User: The target is a gamma-glutamylcyclotransferase family protein: MTTLFTYGTLKRGFQNHHRIFGGYDIKITPAWTYGKLYDLGYFPALTEGNNKVYGELIEFDNPEILNRVDYLEGFKGKNHPHNYYERRMVDVFVGDDTVTAWAYFLNKSKIIESDGELITSGVW
The starting nanobody, numbered sequentially along its chain, is: QVQLQESGGGLVQAGGSLRLSCAASGHTGVKPPVGWFRQAPGKEREFVGAISALGDSTSYADSVKDRFTISRDNAKNTVYLEMNNLKPEDTAVYYCAAMATLFGIGTDPDEYEYWGQGTQVTVSS

Here is the predicted structure of the unmutated complex.
């Protein structure tokens, strides 16, 4: 069982959802996490922070799905020097419950380099 | 929030050359991979070529290889398609498209999320 928090193009009805998850058995639940959400135009980014960032918790058993998401996000392994996003385990909130899930983070230097704009609503 | 616009199409004689431009506007701090596609009347949209985010890798359909060249100028948010030795079968509406990721170069139109309006290229014999 793999649990992924999504806040951008992987959400239902967004650009990459069907391409990554189509044809696979998954469970989707509305959720949020602490952080800061930035708009980069073509896609968003998440940093550490104290805002609420809203998205979806996606659960699946097939480990190939996470490999496909890693490729999409440019994650090559923990602390790899060529990573674009970094994948981390974080607390994710579903109603009154807390679960631990993977989420993709972008460091501040890349946000600045991409002219990222803070999304105060926490919804992309 | 990001818009793509092609330009540079027109009428050209067989053997001639054209350069198409794909300019991005709106929130363009990110420079994703860009693909070129074309669609002739009554046919499906087909892959022409693509360029990586950094511009260090390109891919081309066999039918245009060695005649077409893709380049990019990220300071201008513009990708170019230089078409040489044009043939009547190159006649089509040409579209540029951008991926919603920085990685990979797709040949399937469904892998591209942002599309321009297209520009007509007509090659007369």
């Amino acid at each position: 069982m793999t649990t992924l928090f999504t806040y951008g193009t992987l959400k239902r009805g967004f650009q990459n959802h069907h391409r990554i998850f189509g044809g696979y058995d998954i469970k989707i639940t509305p959720a949020w996490t602490y952080g800061k959400l930035y708009d980069l135009g073509y896609f968003p980014a998440l940093t550490e922070g104290n805002n609420k960032v809203y998205g979806e918790l996606i659960e699946f058993d097939n480990p190939e799905i996470l490999n496909r998401v890693d490729y999409l996000e440019g994650f090559k392994g923990k602390n790899h020097p060529h990573n674009y996003y970094e994948r981390r385990m974080v607390d994710v909130f579903v109603g009154d419950d807390t679960v631990t899930a993977w989420a993709y983070f972008l460091n501040k230097s890349k946000i600045i380099e991409s002219d990222g704009e803070l999304i105060t609503s926490g919804v992309w | 929030q990001v818009q793509l616009q092609e330009s540079g199409g027109g009428l050209v004689q067989a053997g001639g050359s054209l350069r198409l431009s794909c300019a991005a506007s709106g929130h363009t701090g990110v420079k994703p991979p860009v693909g070129w596609f074309r669609q002739a009347p009554g046919k499906e949209r087909e892959f022409v070529g693509a360029i990586s985010a950094l511009g260090d890798s390109t891919s081309y359909a066999d039918s245009v290889k060695d005649r077409f060249t893709i380049s990019r100028d990220n300071a201008k948010n513009t990708v170019y398609l230089e078409m040489n030795n044009l043939k009547p079968e190159d006649t089509a509406v040409y579209y540029c498209a951008a991926m919603a990721t920085l990685f990979g170069i797709g040949t399937d139109p469904d892998e591209y999320e942002y599309w321009g309006q297209g520009t007509q290229v007509t090659v007369s014999s």

Expert: All structures and binding outcomes here are computed, with no measurements behind them.

User: The first round makes T101F and L102P in the binder's CDR3. T101 packs against target L72 and hydrogen-bonds to its backbone, while L102 touches target F43 and Y84. Does predicted binding rise, fall or hold?

Expert: It rises, and both swaps stay. F101 meets target N16, L72 and E73, and P102 nestles among target F43, L72, E73, Y84 and Y85. Binder F103 gains a backbone hydrogen bond with target L72. Proline may brace the loop, though the credit is shared.

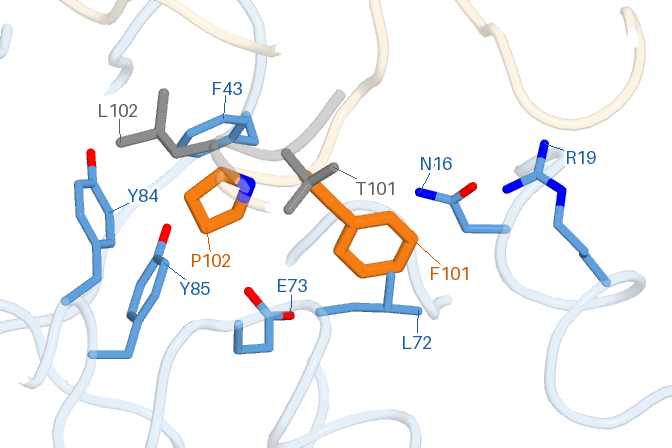
T101F and L102P, with old side chains gray, new ones orange, and target residues including F43, L72 and Y84 blue. Dashes in these pictures mark polar contacts in a single prediction; the text follows the consensus of the predictions, so the two can differ.

User: Are CDR3 swaps E113L and Y114R likely to hurt? Binder E113 grazes target Q15, and Y114 rests on target Y42 and hydrogen-bonds to the G41 and Y42 backbone.

Expert: Yes, badly: no reliable complex is predicted, so both are dropped. Losing the ring against target Y42 is a plausible cause.

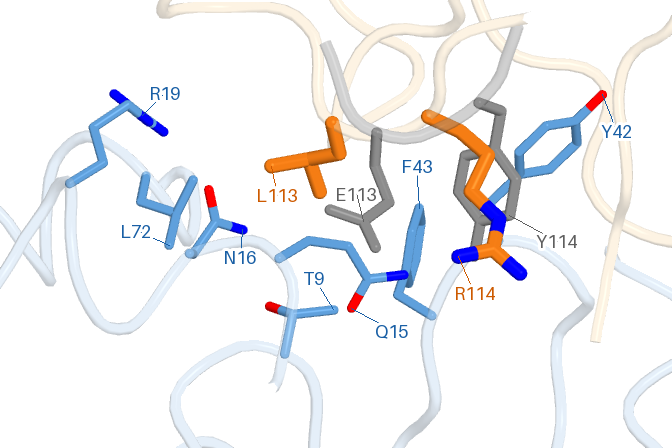
E113L and Y114R near target Q15 and Y42.

User: How do CDR3 swaps I105E and D110G affect the bound state? I105 has no lasting contact, and D110's backbone hydrogen-bonds to target Q15 and R19.

Expert: It is predicted to be stabilised, and both carry forward. G110 only brushes those residues, but E105 hydrogen-bonds to target Y71, and binder A100's backbone bonds to target T9. These polar links may explain the gain.

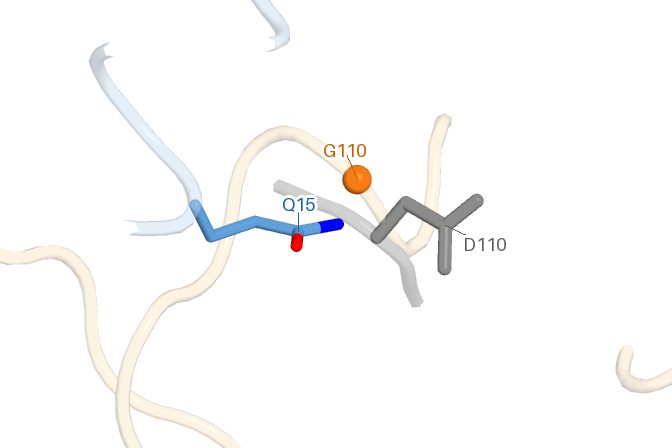
D110G beside target Q15.

User: Classify the effect of A98D with F103L in CDR3. A98 touches target Y42. F103 lies against target L72, G74 and Y84, with its backbone bond to L72.

Expert: Predicted binding falls sharply, with no credible pose, and neither stays. Burying a charge against target Y42 could be costly, as could losing F103's flat ring.

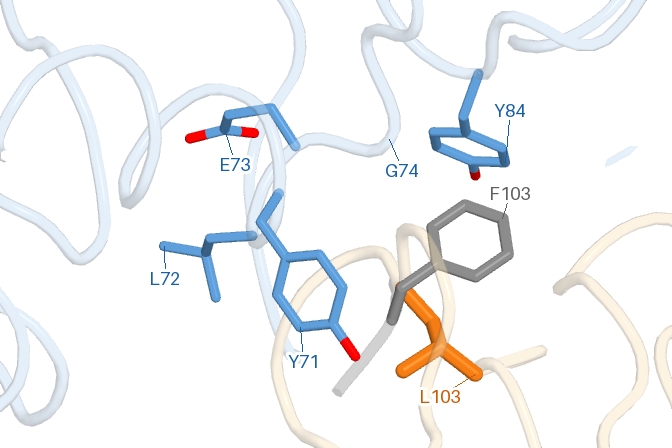
F103L near target L72, G74 and Y84.

User: Would A100Y with F103V hurt? Binder A100 touches target T9 and bonds to it through the backbone, and F103 sits as before.

Expert: Yes, severely. The prediction finds no convincing complex, so both go. Tyrosine may crowd position 100, and valine probably covers too little of F103's patch.

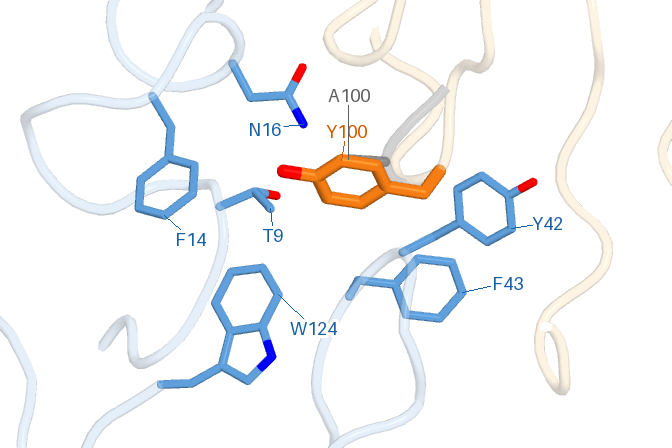
A100Y laid onto the earlier design's pose, near target T9, F14 and N16.

User: What do G29T in CDR1 and F103P do to the bound state? G29 skims target L40, E113, S114 and D115, while F103 still bonds to target L72.

Expert: The modelled complex is greatly destabilised, with no dependable pose, and both are rejected. Proline lacks an aromatic ring and a backbone NH, either of which might matter.

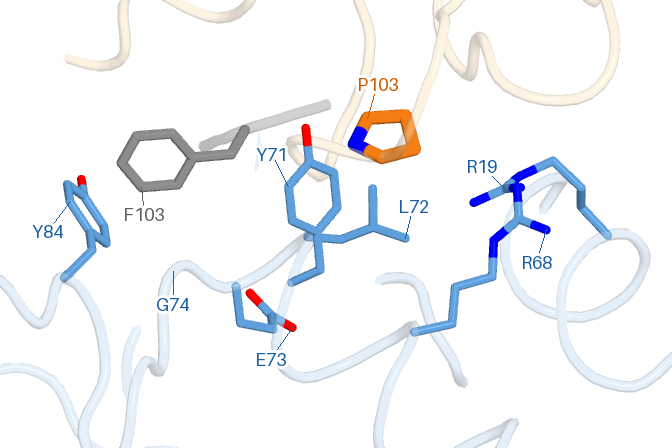
F103P laid onto the earlier design's pose, near target L72, G74 and Y84.

User: Is binding higher, lower or unchanged with E105Q and Y114V? E105 bonds to target Y71, and Y114 packs against target Y42 and bonds to its backbone.

Expert: Much lower in the prediction, which settles on no pose, so neither is kept. Glutamine can still hydrogen-bond, so I suspect the second loss of Y114 more.

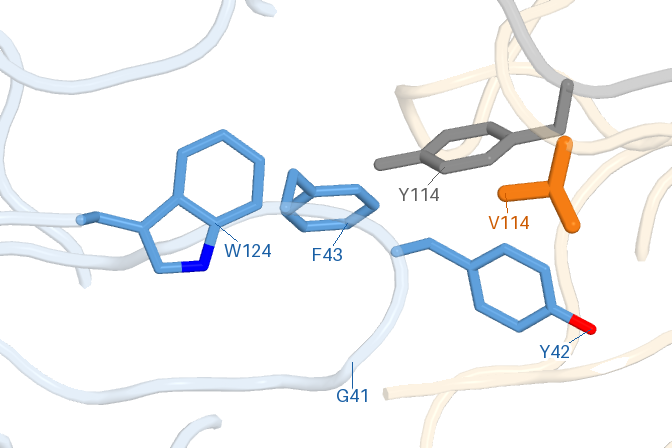
Y114V beside target G41 and Y42.

User: Are G29K and F101I likely to hurt? G29 has only its glancing contacts, and F101 touches target L10, N16, L72 and E73.

Expert: Yes, greatly. No trustworthy complex is predicted, and both are discarded. Both replacements of G29 accompany large losses, so space may be tight there, though neither comes alone.

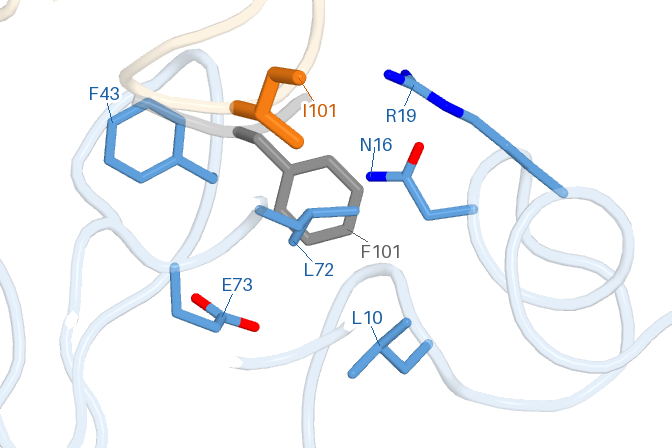
F101I near target L10, N16 and L72.

User: How does the bound state respond to P102L and F103K? P102 touches target F43, L72, E73, Y84 and Y85, and F103 touches target L72, G74 and Y84.

Expert: It is strongly destabilised in the prediction, with no clear pose, and both go. Every replacement of F103 has this result, which suggests its ring matters despite the accompanying swaps.

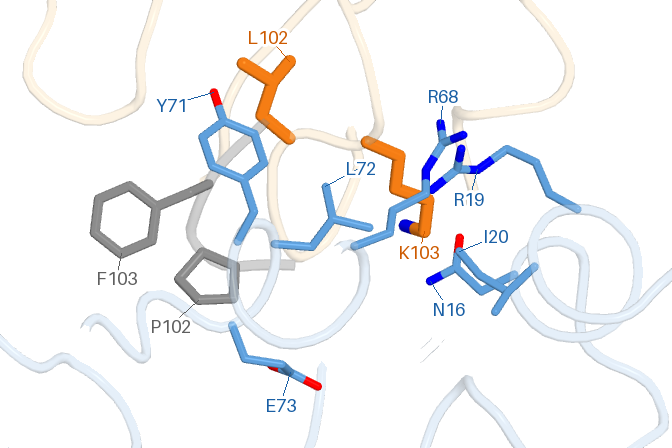
P102L and F103K laid onto the earlier design's pose, near target Y71, L72 and E73.

User: Classify A100G with F101S. A100 bonds to target T9 through its backbone, and F101 spans target L10, N16, L72 and E73.

Expert: Predicted binding increases greatly, making this the best design so far. G100's backbone bonds to both target T9 and N16, while S101 touches only target L72. Binder E111 loses a salt bridge to target R19. Smaller residues may let the loop seat better, so the earlier gain need not have come from F101's bulk.

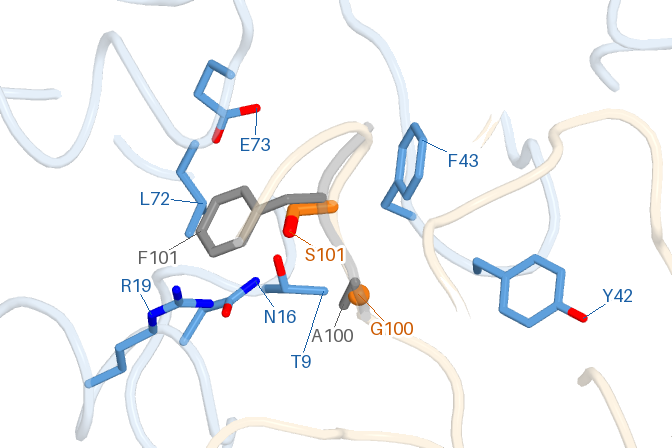
A100G and F101S near target T9, N16 and L72.

User: Would CDR3 swaps Y112F and E113S hurt? Y112 grazes target Q15. Binder E113 now packs against target F14 and Q15 and bonds to Q15's backbone.

Expert: Yes, predicted binding is far weaker, and neither stays. F112 has no stable contact, and S113 only touches target Q15. The bonds from G100 to target T9 and from F103 to target L72 vanish, suggesting that the loop shifts.

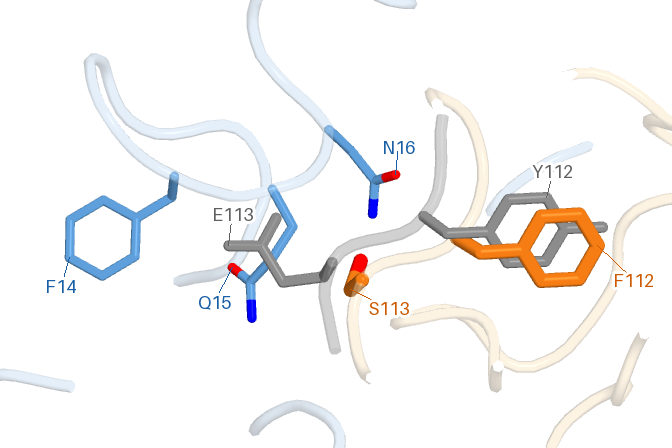
Y112F and E113S near target F14, Q15 and N16.

User: What is the impact of CDR3 swaps M99R and G110F on the bound state? M99 brushes target R19 and Y42, and G110 brushes target Q15.

Expert: Its predicted stability is about the same, so they are not adopted. R99 hydrogen-bonds to target N16, F110 skims target Q15 and R19, and binder D108 and E111 form salt bridges with R19. The contacts don't explain the lack of gain.

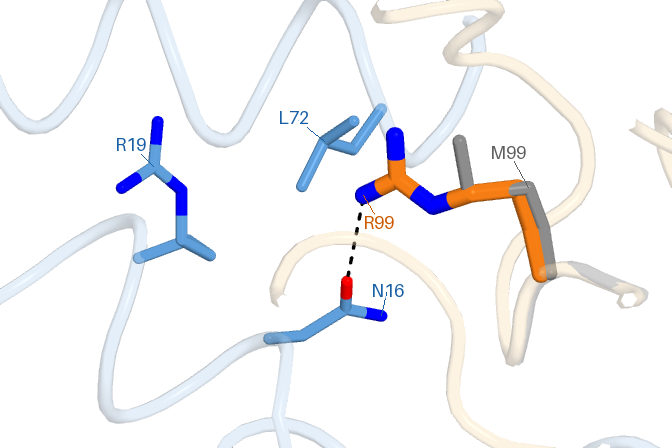
M99R near target N16 and R19.

User: Does binding rise, fall or hold with P102L and G110D? P102 touches target F43, E73, Y84 and Y85, and G110 grazes target Q15.

Expert: It is predicted to fall steeply, with no reliable pose, and both are dropped. The starting design docks with both these residues, so their effect apparently depends on the rest of the loop.

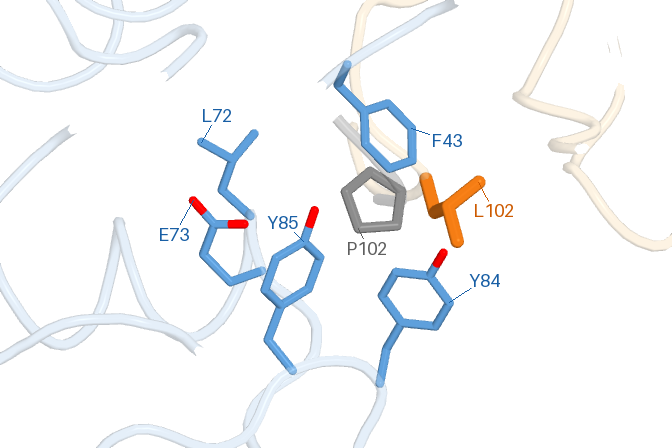
P102L among target F43, Y84 and Y85.

User: Are T28V in CDR1 and G55D in CDR2 likely to hurt? Neither old residue keeps a contact with the target.

Expert: No, they are predicted to help, and both stay. V28 lightly touches target L40 and Y42, while D55 makes no lasting contact. Binder G29 and V30 gain backbone bonds with target L40 as H27 loses one, so CDR1 may settle more favorably.

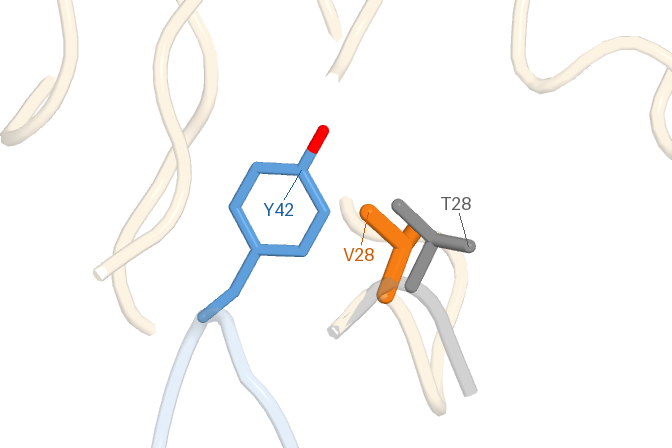
T28V beside target Y42.

User: How do G100F and S101Q affect the bound state? G100's backbone bonds to target T9 and N16, and S101 touches target L72.

Expert: They destabilise it heavily in the prediction, leaving no credible pose, and are rejected. As with tyrosine, a ring at 100 probably keeps the backbone from approaching the target.

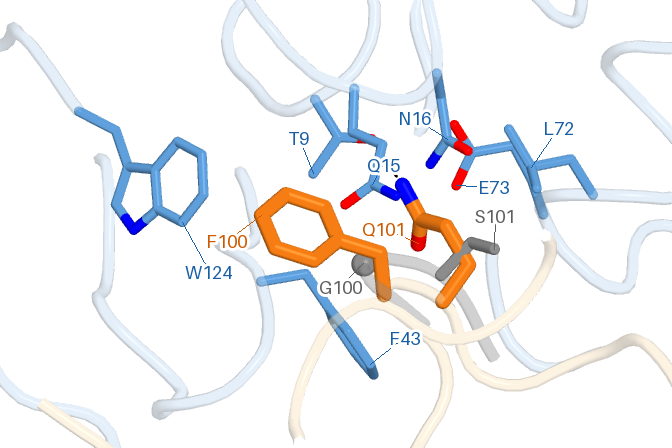
G100F and S101Q near target T9, N16 and L72.

User: Classify S101Y with Y112F. S101 touches target L72, and Y112 grazes target Q15.

Expert: Predicted binding decreases greatly, and neither stays. Y101 hydrogen-bonds to target T9 and E73 and also touches target L10, N16 and L72, while F112 still grazes Q15. However, the bonds from G100 to target N16 and from F103 to target L72 disappear. Y101 may displace the loop, but both Y112F variants lose that F103 bond, so the missing hydroxyl is also suspect.

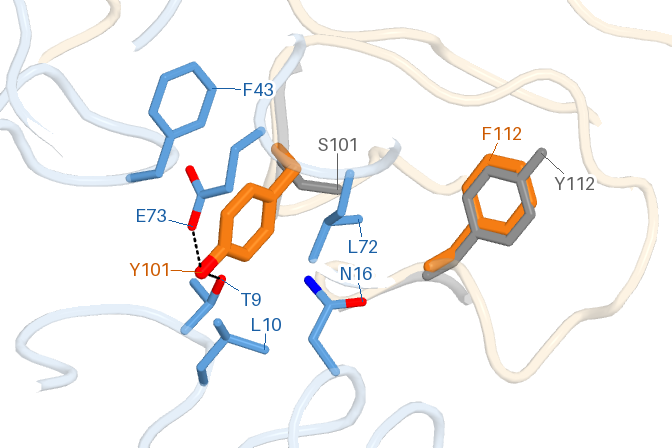
S101Y and Y112F, with target T9, N16, L72 and E73.

User: Which design is best overall, and what does this target want?

Expert: The best carries T28V, G55D, A100G, T101S, L102P, I105E and D110G. It has a confidently modelled interface and far better predicted binding than the start.

Its sequence is: QVQLQESGGGLVQAGGSLRLSCAASGHVGVKPPVGWFRQAPGKEREFVGAISALDDSTSYADSVKDRFTISRDNAKNTVYLEMNNLKPEDTAVYYCAAMGSPFGEGTDPGEYEYWGQGTQVTVSS

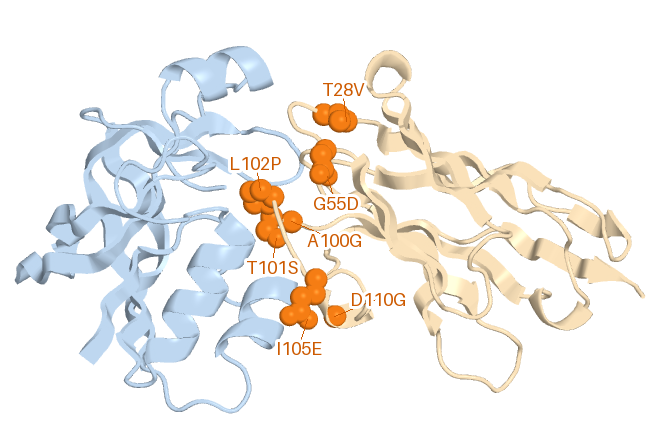
The whole final complex, with the target pale blue, the binder pale orange and side chains that differ from the start as orange spheres.

The predictions favor a CDR3 with small residues at 100 and 101, letting its backbone reach target T9 and N16. Proline at 102 and phenylalanine at 103 then cover the patch around target F43, L72 and Y84. Target Y42 is best enclosed by binder Y114 and the compact nonpolar V2, V30, P32 and A98. In CDR1, H27 bonds to target D39, and the G29 and V30 backbone pairs with target L40. Acidic side chains suit binder 108, facing target R19, and 113, beside target F14 and Q15.

Because the swaps come in pairs, individual blame remains inferred. Still, the predictions disfavor replacing G29, P102, F103, Y112, E113 or Y114 in the binder, placing a charge at 98, or adding a ring at 100. Preserving the loops' backbone hydrogen bonds appears more valuable than adding side-chain contacts.